# Substitutions in a minibinder against a Flavobacterium columnare chalcone isomerase domain-containing protein

Target sequence: MSNAQTQFETDGVIVPRTIEVNGGKKIQLNGFGTRSKAWVDVYVQALYLTALSQDSQIIMDSETDMAIRIEIISKMVTSRKLTNAMEKGFEKSCGERLNVMMSKINQFKALLSDEIVKGDVYILSYNPKDETISVTKNDKLKGKVEGKDFKKALFGIWLSQEPADEDLKNELLGRH

Starting binder sequence: MSRRLREFLQDPEYEDLFRSLRRQVARGDFDDDDLDLFEVAPGGDPEKAELMREYYRELKAAQ

Predicted structure:
């Protein structure tokens, strides 16, 4: 075996094997893939976990440090397009619970309101100590949204039974 | 639909893209807000981008 990789590359994006979140917690890459709209690649997504898993429900229910990293790879992505896509994802992830989640969803959408350019990196991290999702853009904290219920809804956009993209879900879970 | 689109839809090189667009339109995942994404041409070919716009219109009309 040659030297171990410390990172991967896809679609011009470097995907590190580990990241630090929540004040220095080092968590591991579980899987990564590209979100496409038709033939246009719009972002690269990576899922980082404390304990690797291929079981989406275990991941969504876990009280462990975890994060989603999204790097924008298309000039065509705007804040409005991203937030509209997130809202569609929350509708499917929340189902009947959408109405009770809307206040937290709106808080989250507001944290994505700044202008987006190709190469922007969002990190959405869950801290089990205070049960919050932190939203970071290019290493700057934009804000936090409270609740394990919100964390499950957010991760469910990509990991639930009606994910935004079935192929991407499998890639995030490390499946082929 | 036009003859050029009919011929393009038979191209096996793009079969996965046609399937992807059909799926995304059916799910509401790709809609009119995404039309400017067609400025990014499949295979770098502007004619194919025009054909994909025509195809999108056909898919929406069939809903």
């Amino acid at each position: 075996m040659s030297n171990a990789q410390t990172q991967f590359e896809t679609d011009g994006v470097i995907v590190p094997r580990t990241i630090e979140v929540n004040g220095g917690k080092k968590i591991q890459l579980n899987g990564f893939g590209t979100r496409s709209k038709a033939w246009v690649d719009v972002y690269v997504q990576a899922l980082y976990l404390t304990a690797l898993s291929q079981d989406s429900q275990i991941i969504m229910d876990s009280e462990t440090d975890m994060a989603i990293r999204i790097e924008i790879i298309s000039k065509m992505v705007t804040s409005r397009k991203l937030t509209n896509a997130m809202e569609k994802g929350f509708e499917k992830s929340c189902g009947e619970r959408l109405n009770v989640m809307m206040s937290k969803i709106n808080q989250f959408k507001a944290l994505l309101s700044d202008e987006i350019v190709k190469g922007d990196v969002y990190i959405l991290s869950y801290n089990p100590k205070d049960e919050t999702i932190s939203v970071t853009k290019n290493d700057k904290l934009k804000g936090k949204v409270e609740g394990k219920d919100f964390k499950k809804a957010l991760f469910g956009i990509w990991l639930s039974q009606e994910p935004a993209d079935e192929d991407l879900k499998n890639e995030l879970l490390g499946r082929h | 639909m036009s003859r050029r689109l009919r011929e393009f839809l038979q191209d096996p090189e793009y079969e996965d893209l046609f399937r992807s667009l059909r799926r995304q339109v059916a799910r509401g995942d790709f809609d009119d807000d995404d039309l400017d994404l067609f400025e990014v041409a499949p295979g770098g070919d502007p004619e194919k981008a025009e054909l994909m716009r025509e195809y999108y219109r056909e898919l929406k009309a069939a809903q």

The target was a chalcone isomerase domain-containing protein from Flavobacterium columnare, of which this sequence may be a single domain. The site centred on its residues R35 to V40, where strand positions flank a loop carrying A38 and W39. Nearby were the target's M76, also in a loop, and the basic helical residues R80, K81, K88 and K92. The 63-residue minibinder faced this surface mainly with helix 2, helix 3 and the loop between them.

All structures and outcomes here were predicted by computation, and none was tested experimentally. Each design was built on and compared with the baseline, the best design up to that point, which was initially the starting binder.

## D29G

The binder's D29, in the loop between helices 2 and 3, formed a salt bridge with target R35 and used its backbone to hydrogen-bond to target K37. With glycine there, predicted binding was reduced.

The backbone bond survived, but the salt bridge was gone, as was another between binder D33 and target R80. Binder V40 gained a contact with target W39. The lost charge pairs probably contributed, and glycine may also have loosened the loop. The baseline was unchanged.

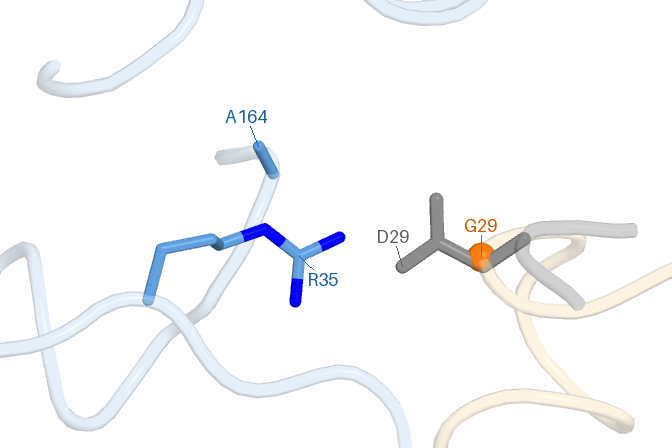
D29G near target R35 and A164, with the old side chain in gray, the new one in orange and target residues in blue. Dashes in these pictures mark polar contacts in a single prediction; the text counts only contacts that most of the models share.

## D34K

On binder helix 3, D34 lay against target K37 and formed a salt bridge with it. Reversing the charge gave a far poorer predicted binder.

The variant could not be placed reliably on the target, so its contacts were unknown. A lysine facing another lysine would turn attraction into repulsion, which is the likely explanation. D34 was retained.

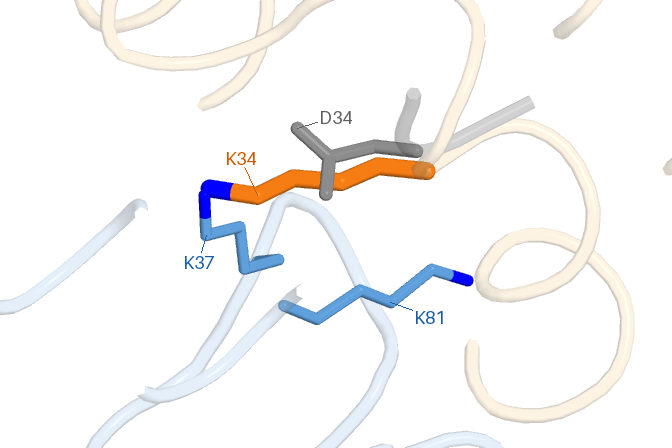
D34K laid onto the earlier design's pose, with target K37 and K81.

## R19E

R19, on binder helix 2, had no consistent contact with the target. Its replacement by glutamate was predicted to be neutral.

E19 made no lasting contact either, which suggested that charge mattered little at this position away from the interface. The substitution was not carried forward.

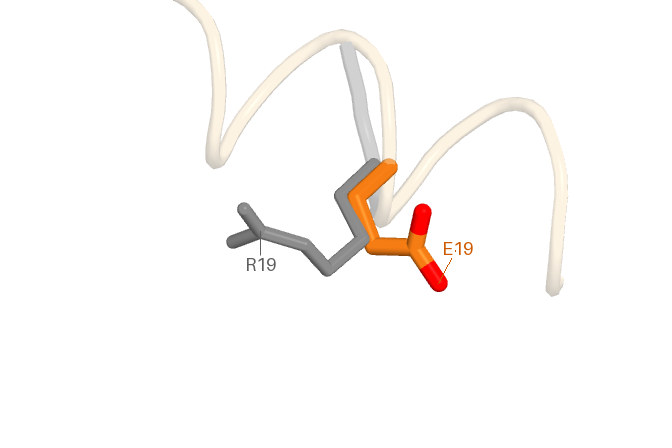
R19E, with no target residue close enough to be drawn.

## E13Q/S20T/P42V

Three binder positions changed together. E13, in the loop before helix 2, had no regular target contact; S20, on helix 2, only grazed target A38; and P42, on helix 3, rested against target W39. The design was superior by the score and became the baseline.

T20 made fuller contact with target A38, Q13 brushed target W39, and the new valine made no persistent contact. The binder's hold on W39 shifted: Y14 now lay against it and D16 hydrogen-bonded to it, while F38 and the backbone of V40 let go. The backbone of binder D33 also lost its bond to target K81. Threonine's extra methyl group and the rearrangement around the tryptophan were both plausible benefits, but no substitution was tested alone, so none could be credited.

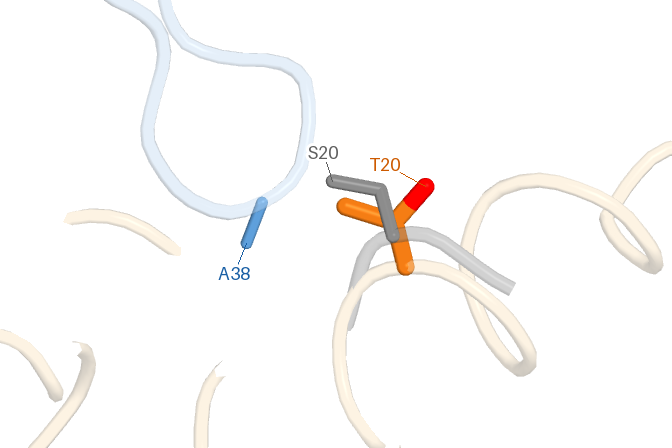
S20T beside target A38.

## Q24I/D36W/V40F

On binder helix 2, Q24 hydrogen-bonded to the backbone of target S36 and A38 and touched K37. On helix 3, D36 contacted target M76 and paired with K81, while binder V40 lay against the target's V40 and M76. With hydrophobic replacements at all three positions, predicted binding was greatly reduced.

No dependable model of the complex emerged. The design removed hydrogen-bonding groups and a charge while adding two aromatic rings, so lost polar contacts, crowding or both could have been responsible. It was discarded.

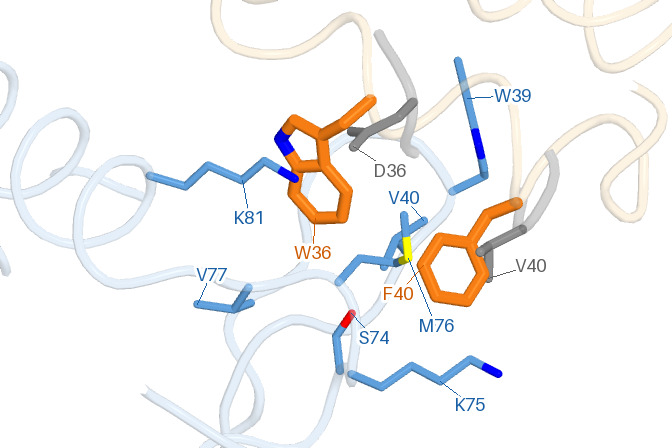
Binder substitutions D36W and V40F, with target W39, V40, S74, K75, M76, V77 and K81.

## A41R

A41, on binder helix 3, made only glancing contact with target W39 and V40. Arginine there was predicted to be strongly deleterious.

The binder's position on the target became uncertain, leaving no contacts to interpret. The space beside the target loop may have been too tight for a long, charged side chain. The baseline stood.

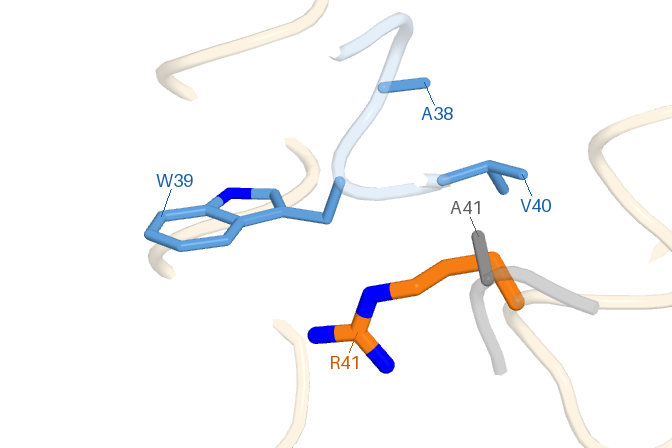
A41R next to target A38, W39 and V40.

## A41S

The same alanine, lightly touching target W39 and V40, was next changed to serine. This design was a better predicted binder and became the baseline.

S41 hydrogen-bonded to the backbone of target A38. Binder F38 also came to rest against A38, while Q24 lost its contact with target K37. Serine adds only a hydroxyl to alanine, so it could probably satisfy a backbone polar group in a space that arginine would overfill.

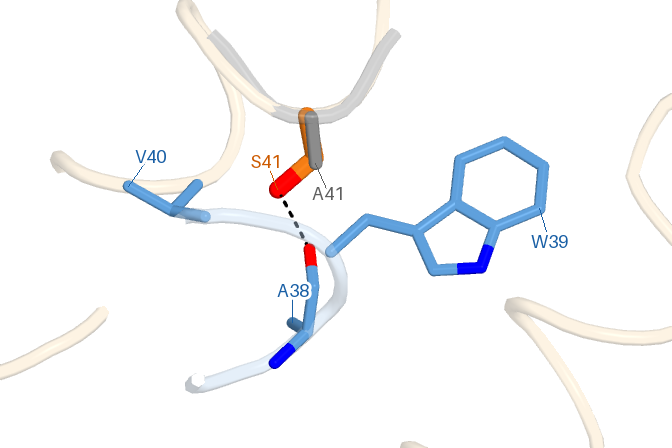
A41S next to target A38, W39 and V40.

## Q24W

The binder's Q24 still hydrogen-bonded to the backbone of target S36 and A38. With tryptophan in its place, the design was far inferior by the score.

W24 leaned on target K37 but made neither bond. A glutamine amide can both donate and accept hydrogen bonds, which suits an exposed stretch of backbone, and contact from a ring apparently could not replace that. Q24 stayed.

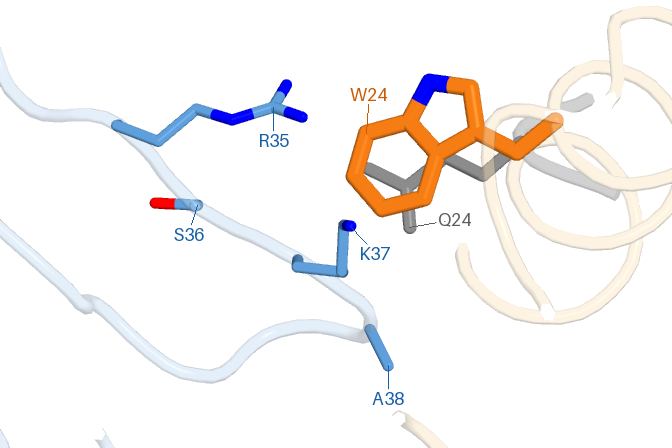
Q24W with target R35, S36, K37 and A38.

## L17W

L17, on binder helix 2, lay against both A38 and W39 of the target. Enlarging it to tryptophan greatly reduced predicted binding.

W17 touched W39 but not A38. Binder T20 and F38 gained contacts with target W39 and S41 hydrogen-bonded to it, but Y14 lost its contact and D16 its hydrogen bond. The larger ring seemed to have forced a less favorable arrangement around the target tryptophan, despite the added contacts. The design was set aside.

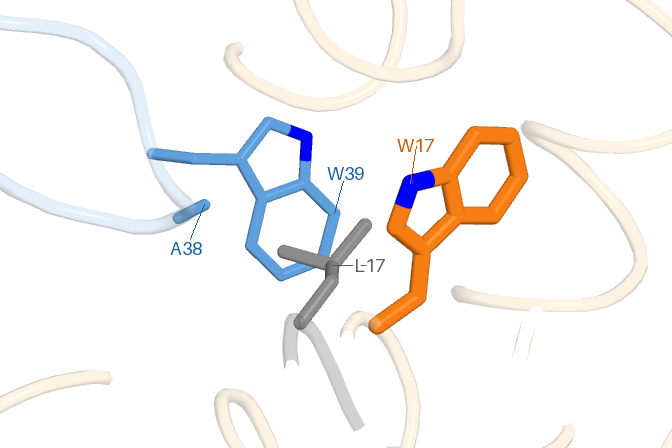
L17W beside target A38 and W39.

## D16F

The binder's D16, on helix 2, both touched target W39 and hydrogen-bonded to it. Phenylalanine at this position gave a much poorer predicted binder.

F16 kept contact with the tryptophan but lost the hydrogen bond. A carboxylate can accept a bond from an indole NH, whereas phenylalanine has no comparable acceptor, and this probably outweighed any benefit from bringing two rings together. D16 was kept.

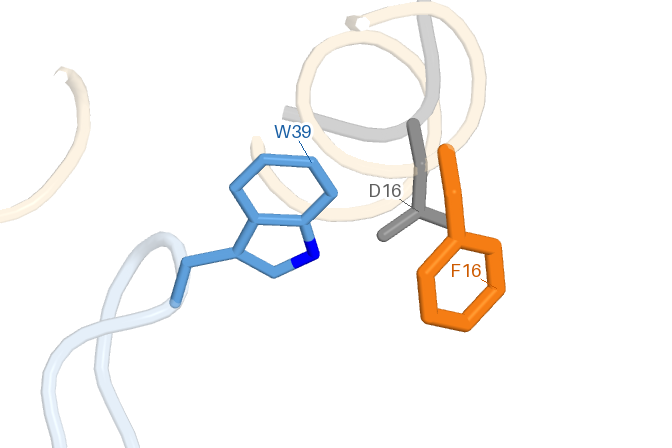
D16F beside target W39.

## L37S

L37, on binder helix 3, spanned target K37, V40 and M76. Shortening it to serine was predicted to be highly deleterious.

S37 still touched target V40 and M76 but no longer reached K37. Those two side chains and the aliphatic stem of the lysine offer a nonpolar surface, which a small polar residue probably covered poorly. The baseline did not change.

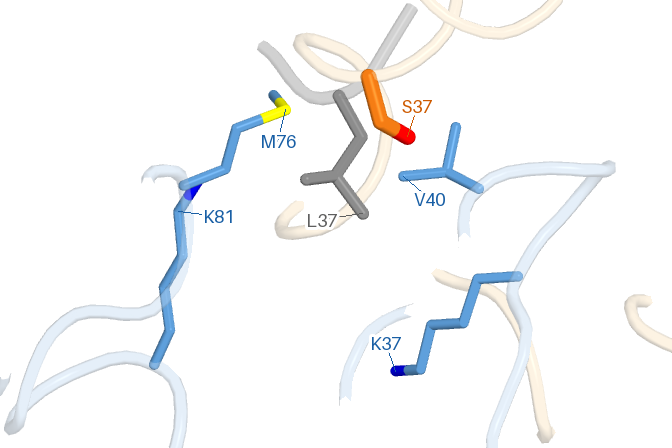
L37S with target K37, V40, M76 and K81.

## D16V

Binder D16, with its contact and hydrogen bond to target W39, was next replaced by valine. The design was inferior by the score, though less severely than D16F.

V16 also touched W39 without hydrogen-bonding to it. That two hydrophobic residues of different size shared this loss pointed to the polar contact as the useful feature, although the contacts did not explain why phenylalanine cost more. Aspartate remained.

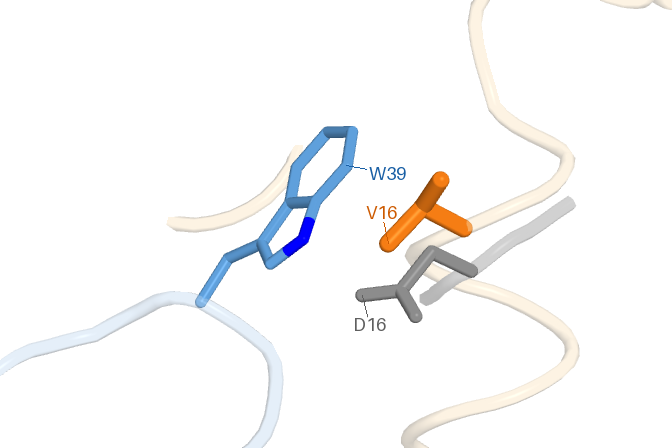
D16V beside target W39.

## L17A

The binder's L17, bridging target A38 and W39, was trimmed to alanine. Predicted binding was sharply reduced.

A17 retained only the W39 contact. Binder M52, on helix 4, now touched that tryptophan, but D16 no longer hydrogen-bonded to it. Both the larger and the smaller replacement had thus lost the A38 contact and the neighboring hydrogen bond, suggesting that leucine was the size needed to support both. L17 was retained.

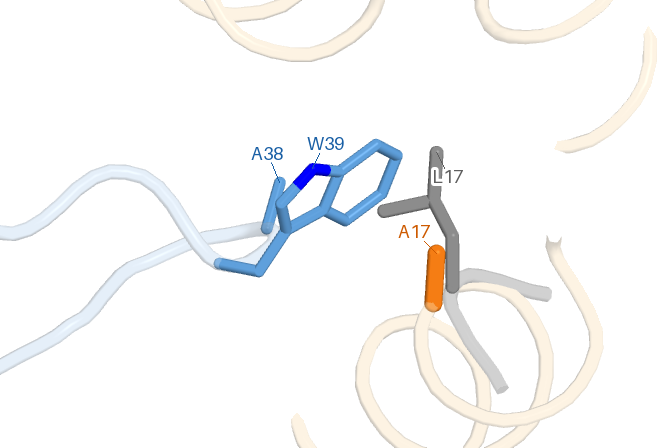
L17A beside target A38 and W39.

## D36L

On binder helix 3, D36 lay against target M76 and formed a salt bridge with target K81. The leucine variant was a far poorer predicted binder.

L36 preserved the methionine contact but could not pair with the lysine. Because leucine and aspartate are similar in shape, the missing charge was the likeliest cause. That fitted the earlier design containing D36W, although two other substitutions had confounded that result. The baseline was kept.

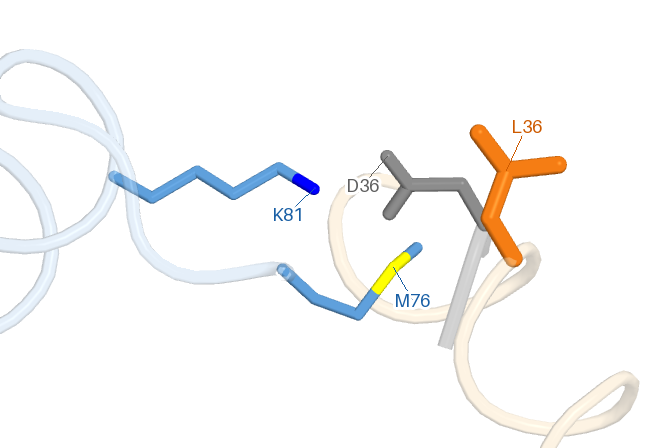
D36L with target M76 and K81.

## L37W

Binder L37, in contact with target K37, V40 and M76, was enlarged to tryptophan. The substitution was predicted to be deleterious, though less so than L37S.

W37 kept all three contacts and also reached target V42 and S74. Elsewhere, binder R23 and R27 formed salt bridges with target D167, while binder D29 came close to the like-charged target D165. Binder R27 and D29 lost their bonds to target K92, and D33 lost its salt bridge with target R80. The ring probably covered the nonpolar patch at the price of shifting the binder away from its basic partners. Leucine stayed.

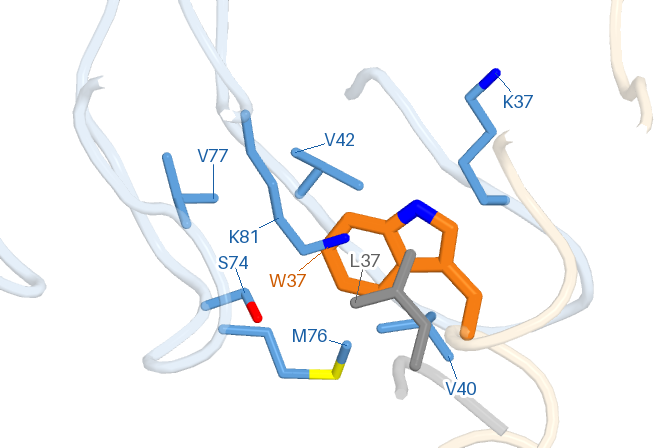
L37W with target K37, V40, V42, S74, M76, V77 and K81.

## L21V

L21, on binder helix 2, had touched target A38 in the starting design but made no consistent target contact in the current baseline. With valine there, predicted binding was improved, and the design became the baseline.

V21 sat against target A38. A shorter, beta-branched side chain may have let the helix settle more closely against the target loop.

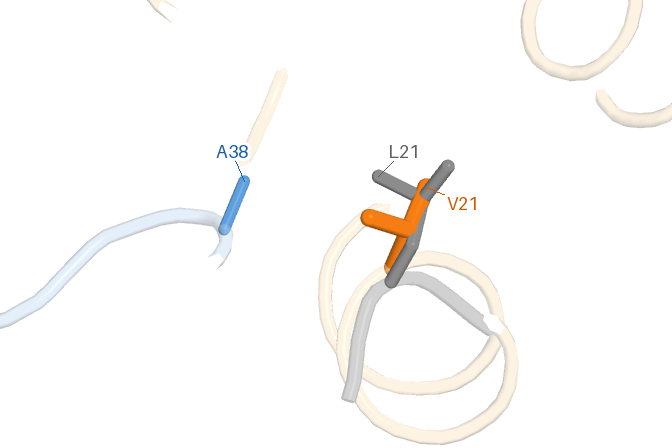
L21V beside target A38.

## Q24W with V21 present

In the new baseline, binder Q24 again hydrogen-bonded to the backbone of target S36 and A38, and it was again changed to tryptophan. The design was far inferior by the score.

W24 contacted target R35, S36 and K37, but both hydrogen bonds disappeared and binder V21 lost touch with target A38. The similar outcome on two baselines supported the inference that these backbone bonds were worth more than broader contact. The substitution was rejected.

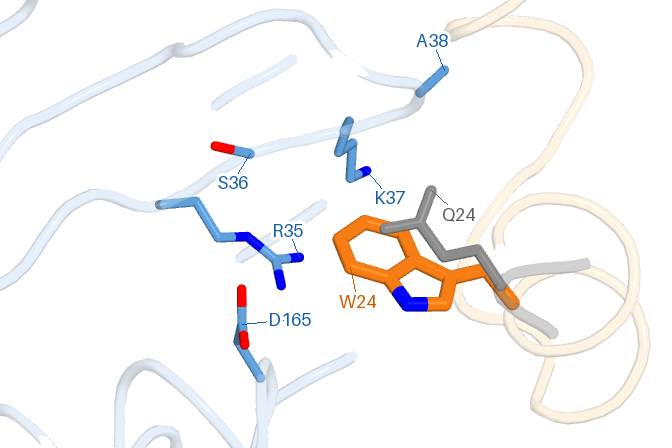
Q24W with target R35, S36, K37, A38 and D165.

## The resulting design

The best design carried E13Q/S20T/L21V/A41S/P42V. It was a far better predicted binder than the starting design, and its interface was modelled with confidence.

Final binder sequence: MSRRLREFLQDPQYEDLFRTVRRQVARGDFDDDDLDLFEVSVGGDPEKAELMREYYRELKAAQ

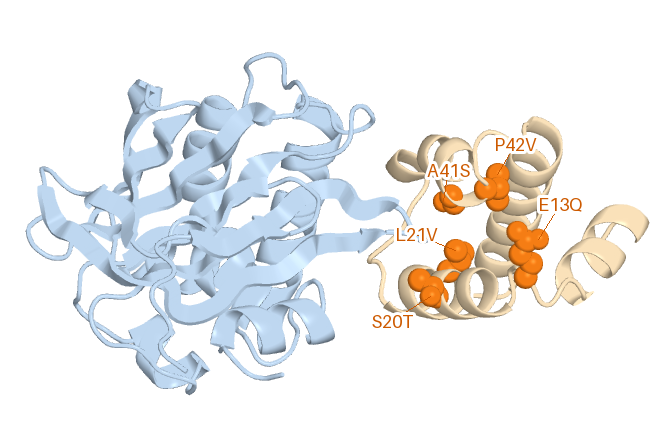
The whole final complex, with the target in pale blue, the binder in pale orange and the side chains that differ from the start as orange spheres.

## What the predictions favored at this site

The predictions favored a close fit around the target's A38 and W39, with well-placed hydrogen bonds. On the binder, this meant an acceptor such as aspartate at 16 for the tryptophan, glutamine at 24 for the backbone of target S36 and A38, and a small hydroxyl side chain at 41 for the A38 backbone.

Aliphatic residues of moderate size were preferred for the nonpolar contacts: binder L17 across target A38 and W39, V21 against A38, and L37 over target K37, V40 and M76. Binder Y14, F30, F38 and V40 added further contact, but were never varied alone.

The target's basic residues called for acidic partners. The clearest cases were binder D34 with target K37 and binder D36 with target K81. Binder D29, which paired with target R35 at the start and K92 at the end, was also preferred to glycine. Binder D31 and D33 paired with target K88 and R80 but were not tested.

The predictions argued against removing these charges, trading hydrogen bonds for hydrophobic contact, shrinking the leucines at binder positions 17 and 37, or adding bulk at 17, 24, 37 or 41, even where a larger side chain touched more of the target.